# Mutating a minibinder against a bacterial phosphotyrosine phosphatase domain

The target, a bacterial phosphotyrosine protein phosphatase I domain-containing protein: MHEDVRDAVACLLKPFLTRKTILFVCRENACRSQMAAAFTQYLAGDKIEALSSGSEPADKINPDMAKAMQEKGIDMAFRKTRSLNQAVSESQPDIIVTMGCSEECPVIPGAQIQDWDLPDPAGKSMEFMRNVRDGIENRVKGLINNISN

The starting binder, a 66-residue minibinder: DNNVIKHLEKILKLFKKIVEEYPDIKKEFEAIEKLFKAFRKNPKDKKAREKVIKAIVRFKDKFFYQ

Structure prediction before any mutation:
């Protein structure tokens, strides 16, 4: 992948852009944490560096999740799953938000940890997926508001 | 402002090379180019600056942390 381009772009932005980093974590990084990161990027990407990971990452993002997010006008194409260890090695999160994997998340010194009690929508109906999606959107809006204040 | 414009130009050149490898992301990149042109024409417009920076960081965070 193009990690050198990613790092070069971050370096070029650094003189005029400062963002708080939030790492969203679920078990597979296939649904909940992907949705949370995407909503945060769309709503407040200029203020928050939103990243996601899984404690046991799946091979790819969930297609029903991607469909549900497309209904909100958010394109999930080209998003990939990644491990928690990889995400932590590549970032210094200020806040870690867990969703059904808090006992699997190691303590990260200096990071504030929150837990969102949200069910795993994988393998459930599209209606269930939409309910989890909407719950995540609402929690993300609350999180953004608290940080902006 | 001239320093910001120079940095954003370098970023867009880097993105353009990636877009040539991955044509499926071309429309989103072209939208960023449009926002940059508007900002460059009026560098004192804080909202234009915010729009292009927001689009750039969303593109970076979407495609390059994978």
């Amino acid at each position: 992948m193009h990690e050198d381009v990613r790092d070069a772009v971050a370096c070029l932005l650094k003189p005029f852009l400062t963002r708080k980093t939030i790492l969203f974590v679920c078990r597979e990084n296939a649904c909940r944490s992907q949705m949370a990161a995407a909503f945060t990027q769309y709503l407040a990407g200029d203020k928050i560096e939103a990243l996601s990971s899984g404690s046991e990452p799946a091979d790819k993002i969930n297609p029903d999740m991607a469909k549900a997010m497309q209904e909100k006008g958010i394109d999930m194409a080209f998003r990939k799953t990644r491990s928690l260890n990889q995400a932590v090695s590549e970032s210094q999160p200020d806040i870690i938000v867990t969703m059904g994997c808090s006992e699997e998340c190691p303590v990260i010194p200096g990071a504030q940890i929150q837990d969102w009690d949200l069910p795993d929508p994988a393998g459930k109906s599209m209606e269930f997926m939409r309910n989890v999606r909407d719950g995540i959107e609402n929690r993300v809006k609350g999180l953004i508001n608290n940080i902006s204040n | 402002d001239n320093n910001v414009i120079k940095h954003l130009e370098k970023i867009l050149k880097l993105f353009k090379k990636i877009v040539e490898e991955y044509p499926d992301i071309k429309k989103e990149f072209e939208a960023i180019e449009k926002l940059f042109k508007a900002f460059r024409k009026n560098p004192k417009d804080k909202k234009a600056r915010e729009k292009v920076i927001k689009a750039i960081v969303r593109f970076k965070d979407k495609f390059f942390y994978q």

The site includes a nonpolar stretch of the target (V5, V9, L12, L13, F16 and L17), alongside H2 and R6. It extends to the target's R19, Q41 to D46, and a loop carrying D75, F78, R79 and K80. The binder faces it with helices 1 and 3 and adjoining loops.

All structures and changes in binding here come from computation, not experiment. Each mutant is compared with the parent sequence, meaning the best design so far. Residues belong to the binder unless identified as the target's.

## D61N

Q: What does D61N do in helix 3?

A: Predicted affinity falls sharply. D61 forms a salt bridge with target R19 and lies against target Q41, whereas the mutant has no reliable pose. Asparagine is similar in shape but neutral, so the charge probably matters.

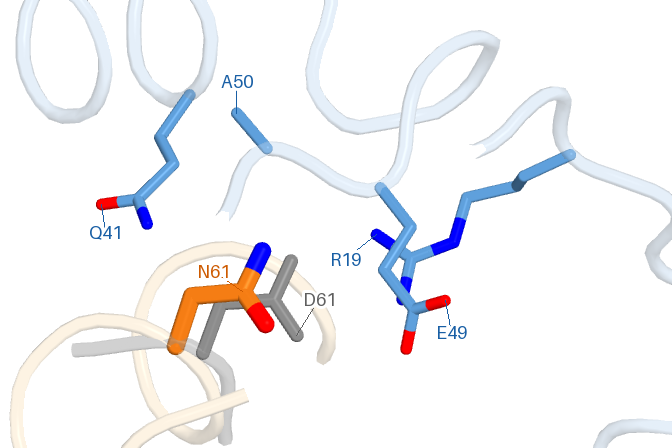
D61N overlaid on the parent pose near target R19, Q41 and E49, with the old side chain gray, the new one orange and target residues blue. In every panel, a dashed line is a polar contact in that particular model; a bond that most other predictions lack is treated as absent in the text.

## V57T/K62D/F63L

Q: How does V57T/K62D/F63L, all in helix 3, compare?

A: It ranks far lower and cannot be placed with confidence. In the parent, V57 meets target R19 and G45, K62 pairs with target D75, and F63 rests on target F78. An aspartate could repel D75, but no single mutation is isolated.

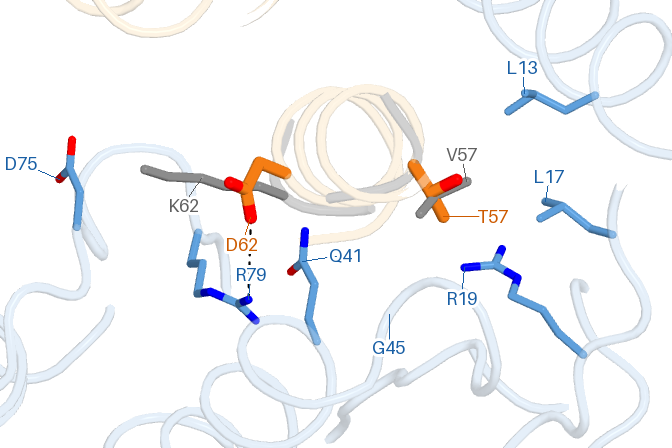
V57T and K62D with target R19, G45, D75 and R79.

## F15K

Q: What follows from F15K in helix 1?

A: Computed binding drops steeply, leaving no dependable pose. F15 covers target V9. Lysine brings a charge to this nonpolar contact, which is probably costly to bury and may also unsettle the binder's fold.

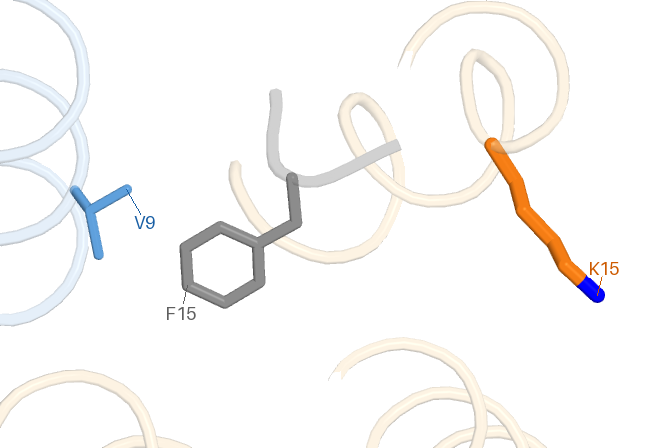
F15K overlaid on the parent pose beside target V9.

## L14A/I18N/I53L

Q: How does L14A/I18N/I53L, spanning helices 1 and 3, fare?

A: It is predicted to be very damaging, and its placement is uncertain. L14 only grazes the target, I18 lies on target H2 and V5, and I53 meets target F16 and L17. Losing nonpolar bulk from helix 1 is one possible cause.

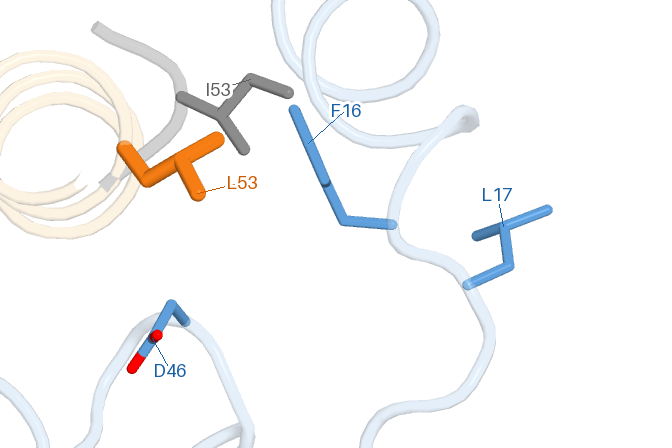
I53L with target F16, L17 and D46.

## K62R/F64L/Y65F

Q: What happens with K62R/F64L/Y65F, near the C-terminus?

A: Predicted affinity falls. R62 keeps the salt bridge to target D75, but L64 loses the contact with target V5 and the backbone hydrogen bond to target R6. Lacking a hydroxyl, F65 gives up the hydrogen bond to target E49 and makes only glancing contacts. Any of these losses could contribute.

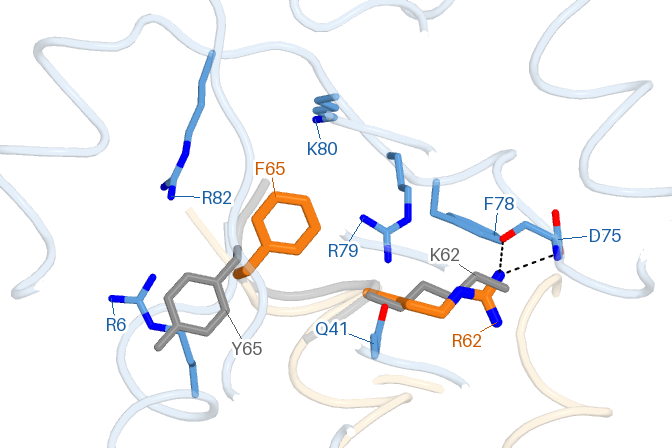
Y65F and K62R with target R6, Q41, D75 and K80.

## L14V/I25K/F64M

Q: Where does L14V/I25K/F64M rank?

A: Far lower, with no trustworthy pose. In the parent, L14 brushes the target, the loop residue I25 has no regular contact, and F64 sits against target H2, V5 and R6. Removing that ring may hurt, though the other mutations could disturb the binder's own packing.

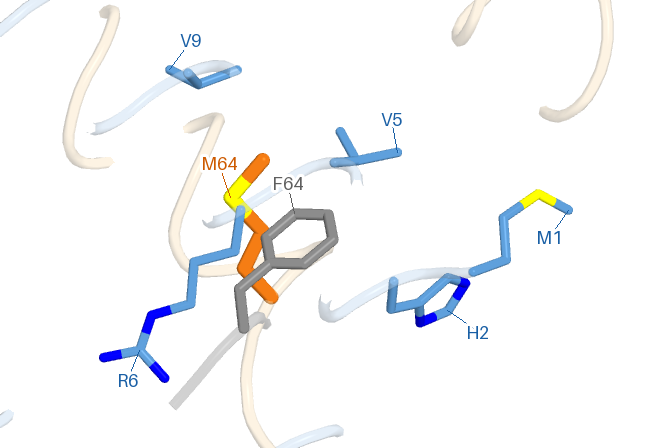
F64M with target H2, V5, R6 and V9.

## H7N/E50R/I53L

Q: What is the effect of H7N/E50R/I53L, in helices 1 and 3?

A: Predicted affinity rises, and this mutant becomes the parent sequence. N7 preserves the histidine's hydrogen bond to the backbone of target L12, though it loses target P15. E50 had no steady partner, while R50 forms a salt bridge with target D46. L53 touches target F16 and L17 more lightly than isoleucine did, and I56 now reaches target L13. The new charge pair is a plausible contributor, but the gain belongs to the set.

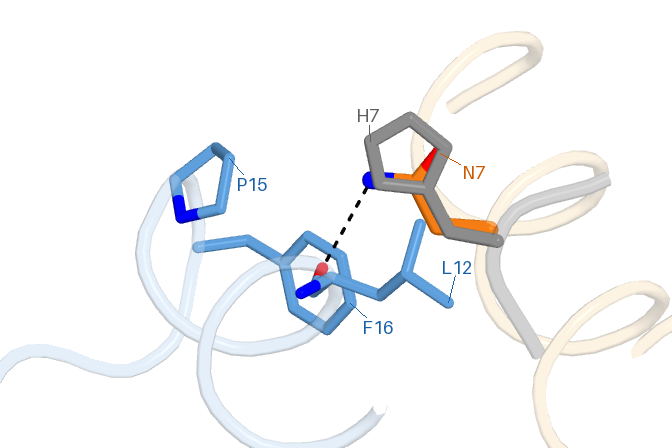
H7N with target L12, P15 and F16.

## L8A

Q: What does L8A do in helix 1?

A: Computed binding goes down. L8 only skims target L13 and F16, and alanine loses even that. Contacts also shift at the distant F63 and Y65, so bulk here may help position the binder.

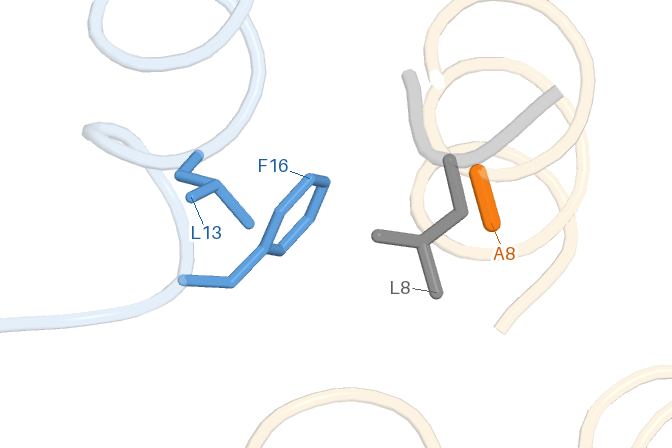
L8A with target L13 and F16.

## I11T/R49L/K54M

Q: How does I11T/R49L/K54M, in helices 1 and 3, turn out?

A: It is expected to reduce affinity greatly, and no convincing pose emerges. I11 nestles among target V9, L12 and L13, R49 hydrogen-bonds to the backbone of target F16, and K54 lies against target D46. Each replacement seems less suited to its surroundings, but their effects cannot be separated.

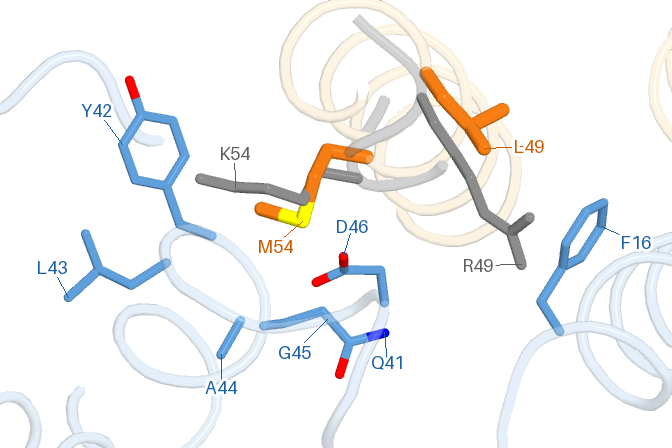
K54M and R49L with target F16, L43 and D46.

## E21R/D61H/F64K

Q: What comes of E21R/D61H/F64K, again in helices 1 and 3?

A: Predicted affinity plunges, and the pose is unresolved. In this parent, E21 hydrogen-bonds to target H2, D61 grazes target Q41 and F78, and F64 contacts target V5 and R6. The added positive charge may be unwelcome near the target's arginines.

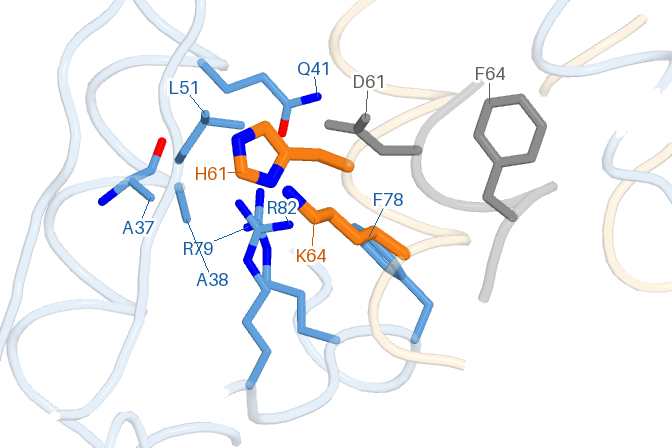
F64K and D61H overlaid on the parent pose near target Q41, F78, R79 and R82.

## N3D

Q: What about N3D, at the start of helix 1?

A: It is predicted to be tolerated, ranking about level with the parent, and is not carried forward. Neither side chain contacts the target consistently, which probably explains why the charge makes little difference.

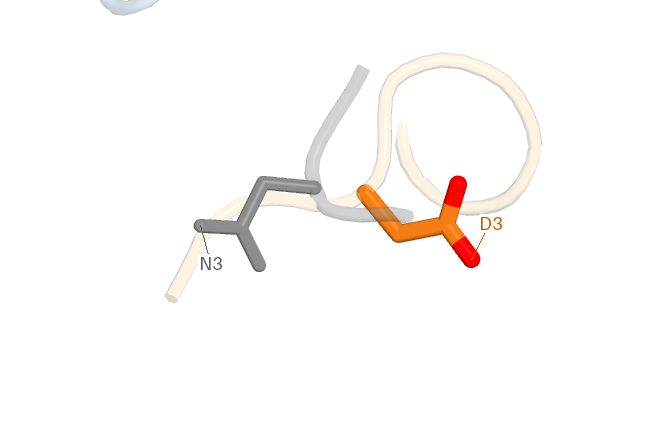
N3D, with no target residue close enough to be drawn.

## R50K

Q: How does R50K in helix 3 compare?

A: It ranks lower. Lysine keeps the salt bridge to target D46 but loses arginine's packing against it, and sits near the like-charged target K47. Arginine's broad, flat end group seems to supply a fit that charge alone does not.

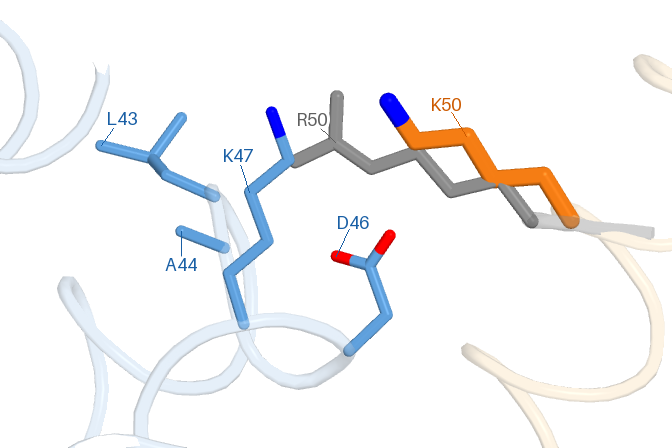
R50K with target D46 and K47.

## K62A

Q: What does K62A do in helix 3?

A: It is expected to reduce affinity. K62 forms a salt bridge with target D75 and leans on target F78, and alanine reaches neither. Y65 also loses target R79 and K80, suggesting that the lysine helps seat the binder's tail.

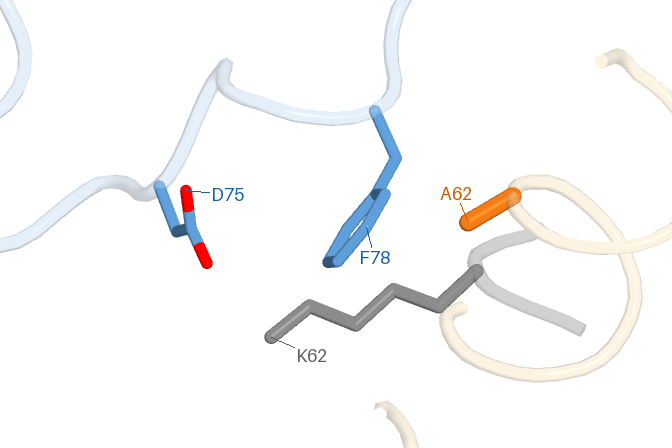
K62A with target D75 and F78.

## K62F

Q: And K62F, at the same position?

A: Computed binding goes down. The ring lies against target D75, F78 and R79 but cannot form the salt bridge, and Y65 again loses target R79 and K80. Bulk apparently does not replace the charge.

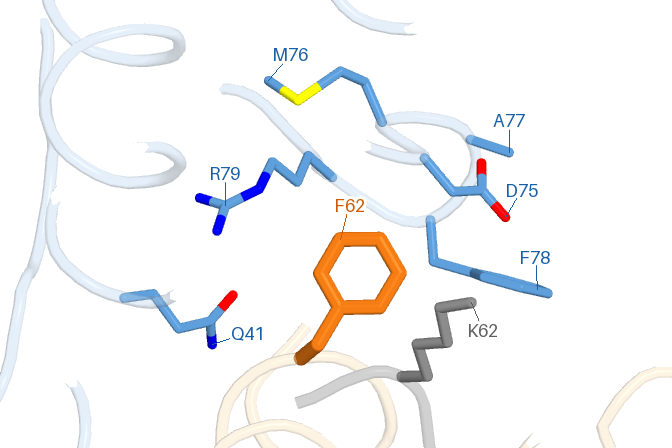
K62F with target D75, F78 and R79.

## L53M/K60E/F64M

Q: What results from L53M/K60E/F64M, all in helix 3?

A: Predicted affinity falls. M53 sits more firmly on target L13 and L17, and V57 and R58 gain hydrogen bonds. However, E60 loses target L13, M64 loses target V5, I56 leaves target L13, and E21 no longer bonds to target H2. These losses appear to outweigh the gains.

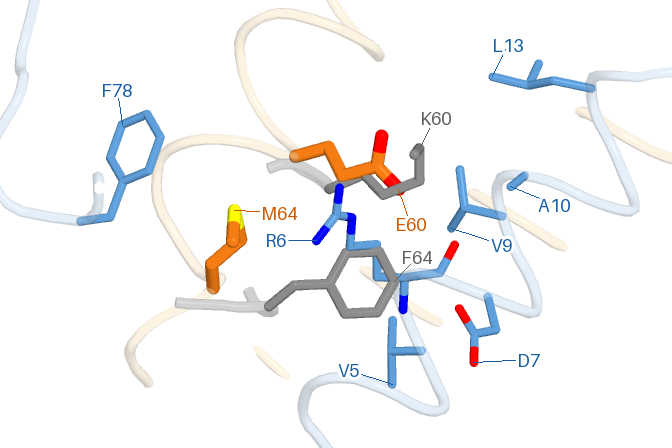
F64M and K60E with target V5, R6, V9 and L13.

## L8F

Q: What does L8F do in helix 1?

A: It is expected to enhance affinity greatly, and the mutant becomes the parent sequence. Direct contacts do not explain this: leucine grazed target L13 and F16, while phenylalanine has no steady target partner. Instead, L14 now meets target V9, L53 target D46, and V57 target L17. The ring may adjust how the binder's helices pack, which would also fit the decline with the much smaller alanine.

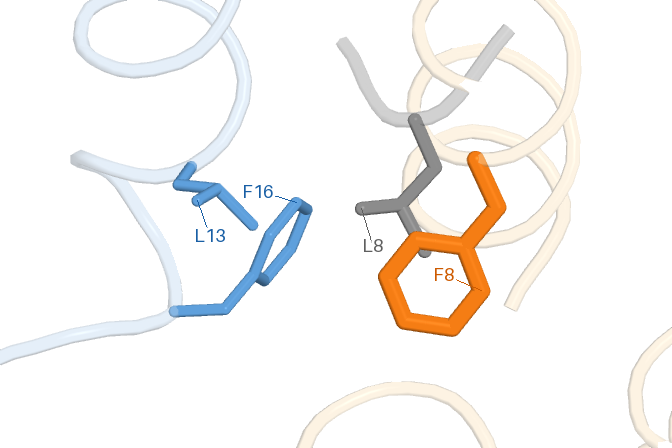
L8F with target L13 and F16.

## R58M/K62L/F64E

Q: How does R58M/K62L/F64E, in helix 3, fare?

A: Computed binding goes down sharply. M58 retains target Y42 and adds target Q41. L62 keeps target F78 but loses the salt bridge to target D75. E64 gives up target H2 and V5 and approaches the like-charged target E49. The last two mutations are the likelier causes, though neither is isolated.

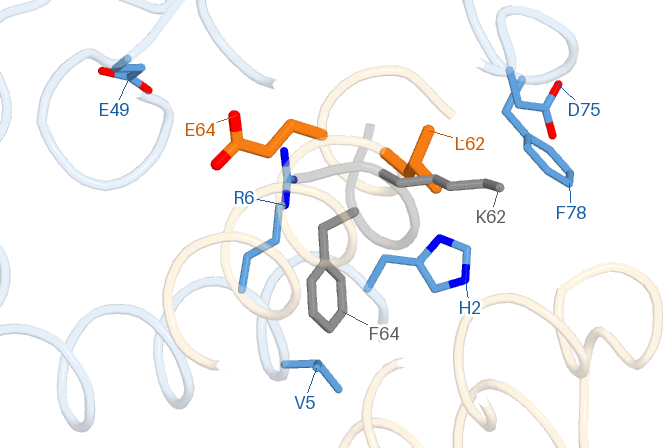
F64E and K62L with target H2, V5, E49, D75 and F78.

## N3D/K62M/Q66G

Q: Where does N3D/K62M/Q66G, touching both ends of the binder, rank?

A: Much lower. Position 3 brushes target F16 either way, and Q66 and G66 both make only light contacts. M62 stays on target F78 but cannot pair with target D75. Since N3D was tolerated in the previous parent, suspicion falls on the lost salt bridge, and perhaps on a floppier glycine terminus.

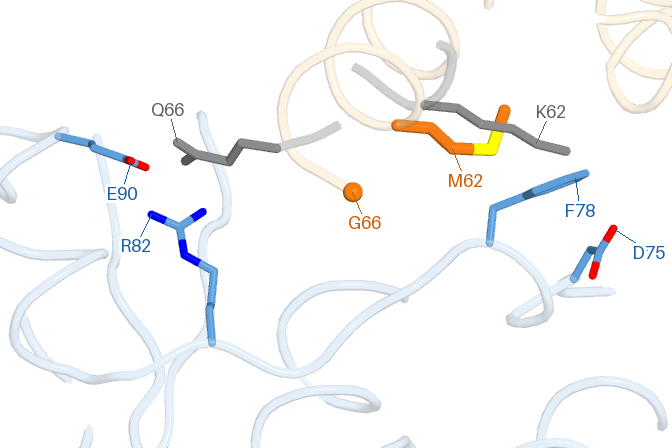
K62M and Q66G with target D75, F78 and R82.

## Y65P

Q: What does Y65P do in the C-terminal loop?

A: It is predicted to be strongly damaging. Y65 lies across target F78, R79 and K80 and hydrogen-bonds to the backbone of K80. Proline offers only a backbone hydrogen bond to target R6, and L14 and F63 lose contacts too. The missing aromatic ring and the constrained backbone probably both count.

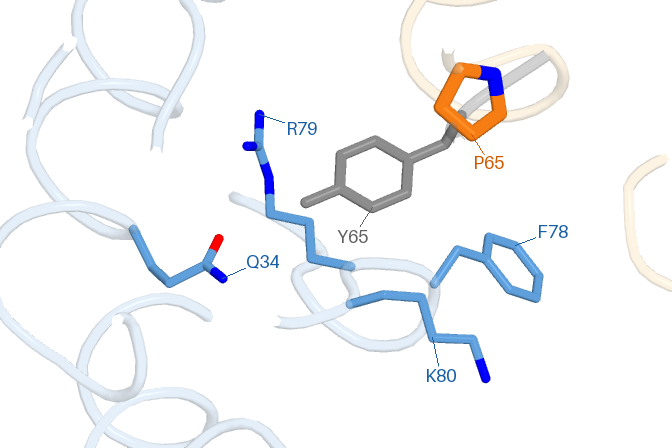
Y65P with target F78, R79 and K80.

## What this target wants from a binder

The best design carries H7N/L8F/E50R/I53L. It ranks far above the start, and its interface is predicted with confidence.

Its sequence: DNNVIKNFEKILKLFKKIVEEYPDIKKEFEAIEKLFKAFRKNPKDKKARRKVLKAIVRFKDKFFYQ

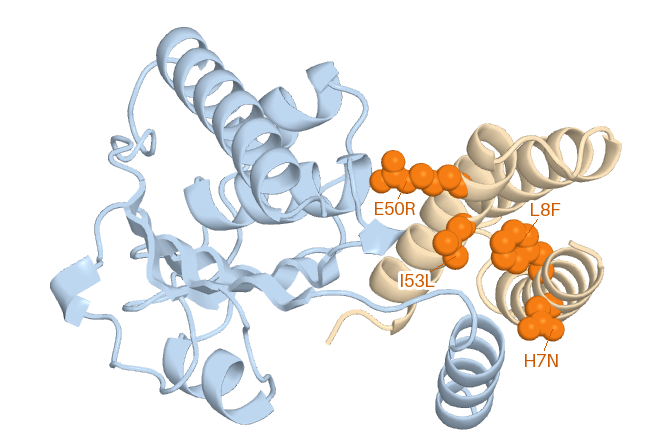
The whole final complex, with the target pale blue, the binder pale orange and the side chains that differ from the start as orange spheres.

The predictions favor a nonpolar face on helix 1, with I11, L14, F15 and I18 covering target V5, V9, L12 and L13. Single mutations support keeping F15 and placing a large aromatic residue at position 8, whose benefit seems indirect. At position 7, either asparagine or histidine can hydrogen-bond to the target backbone.

On helix 3, they favor matched charges: arginine over lysine at 50 for target D46, aspartate at 61 for target R19, and lysine at 62 for target D75. Near the C-terminus, they favor Y65 on the target's F78 to K80 loop and F64 against target H2, V5 and R6, although F64 is only ever changed alongside other residues.

The changes to avoid, as modelled, are putting lysine at 15, shrinking residue 8, neutralizing 61 or 62, and placing proline at 65. Position 3, at the edge of the interface, appears to accept either asparagine or aspartate.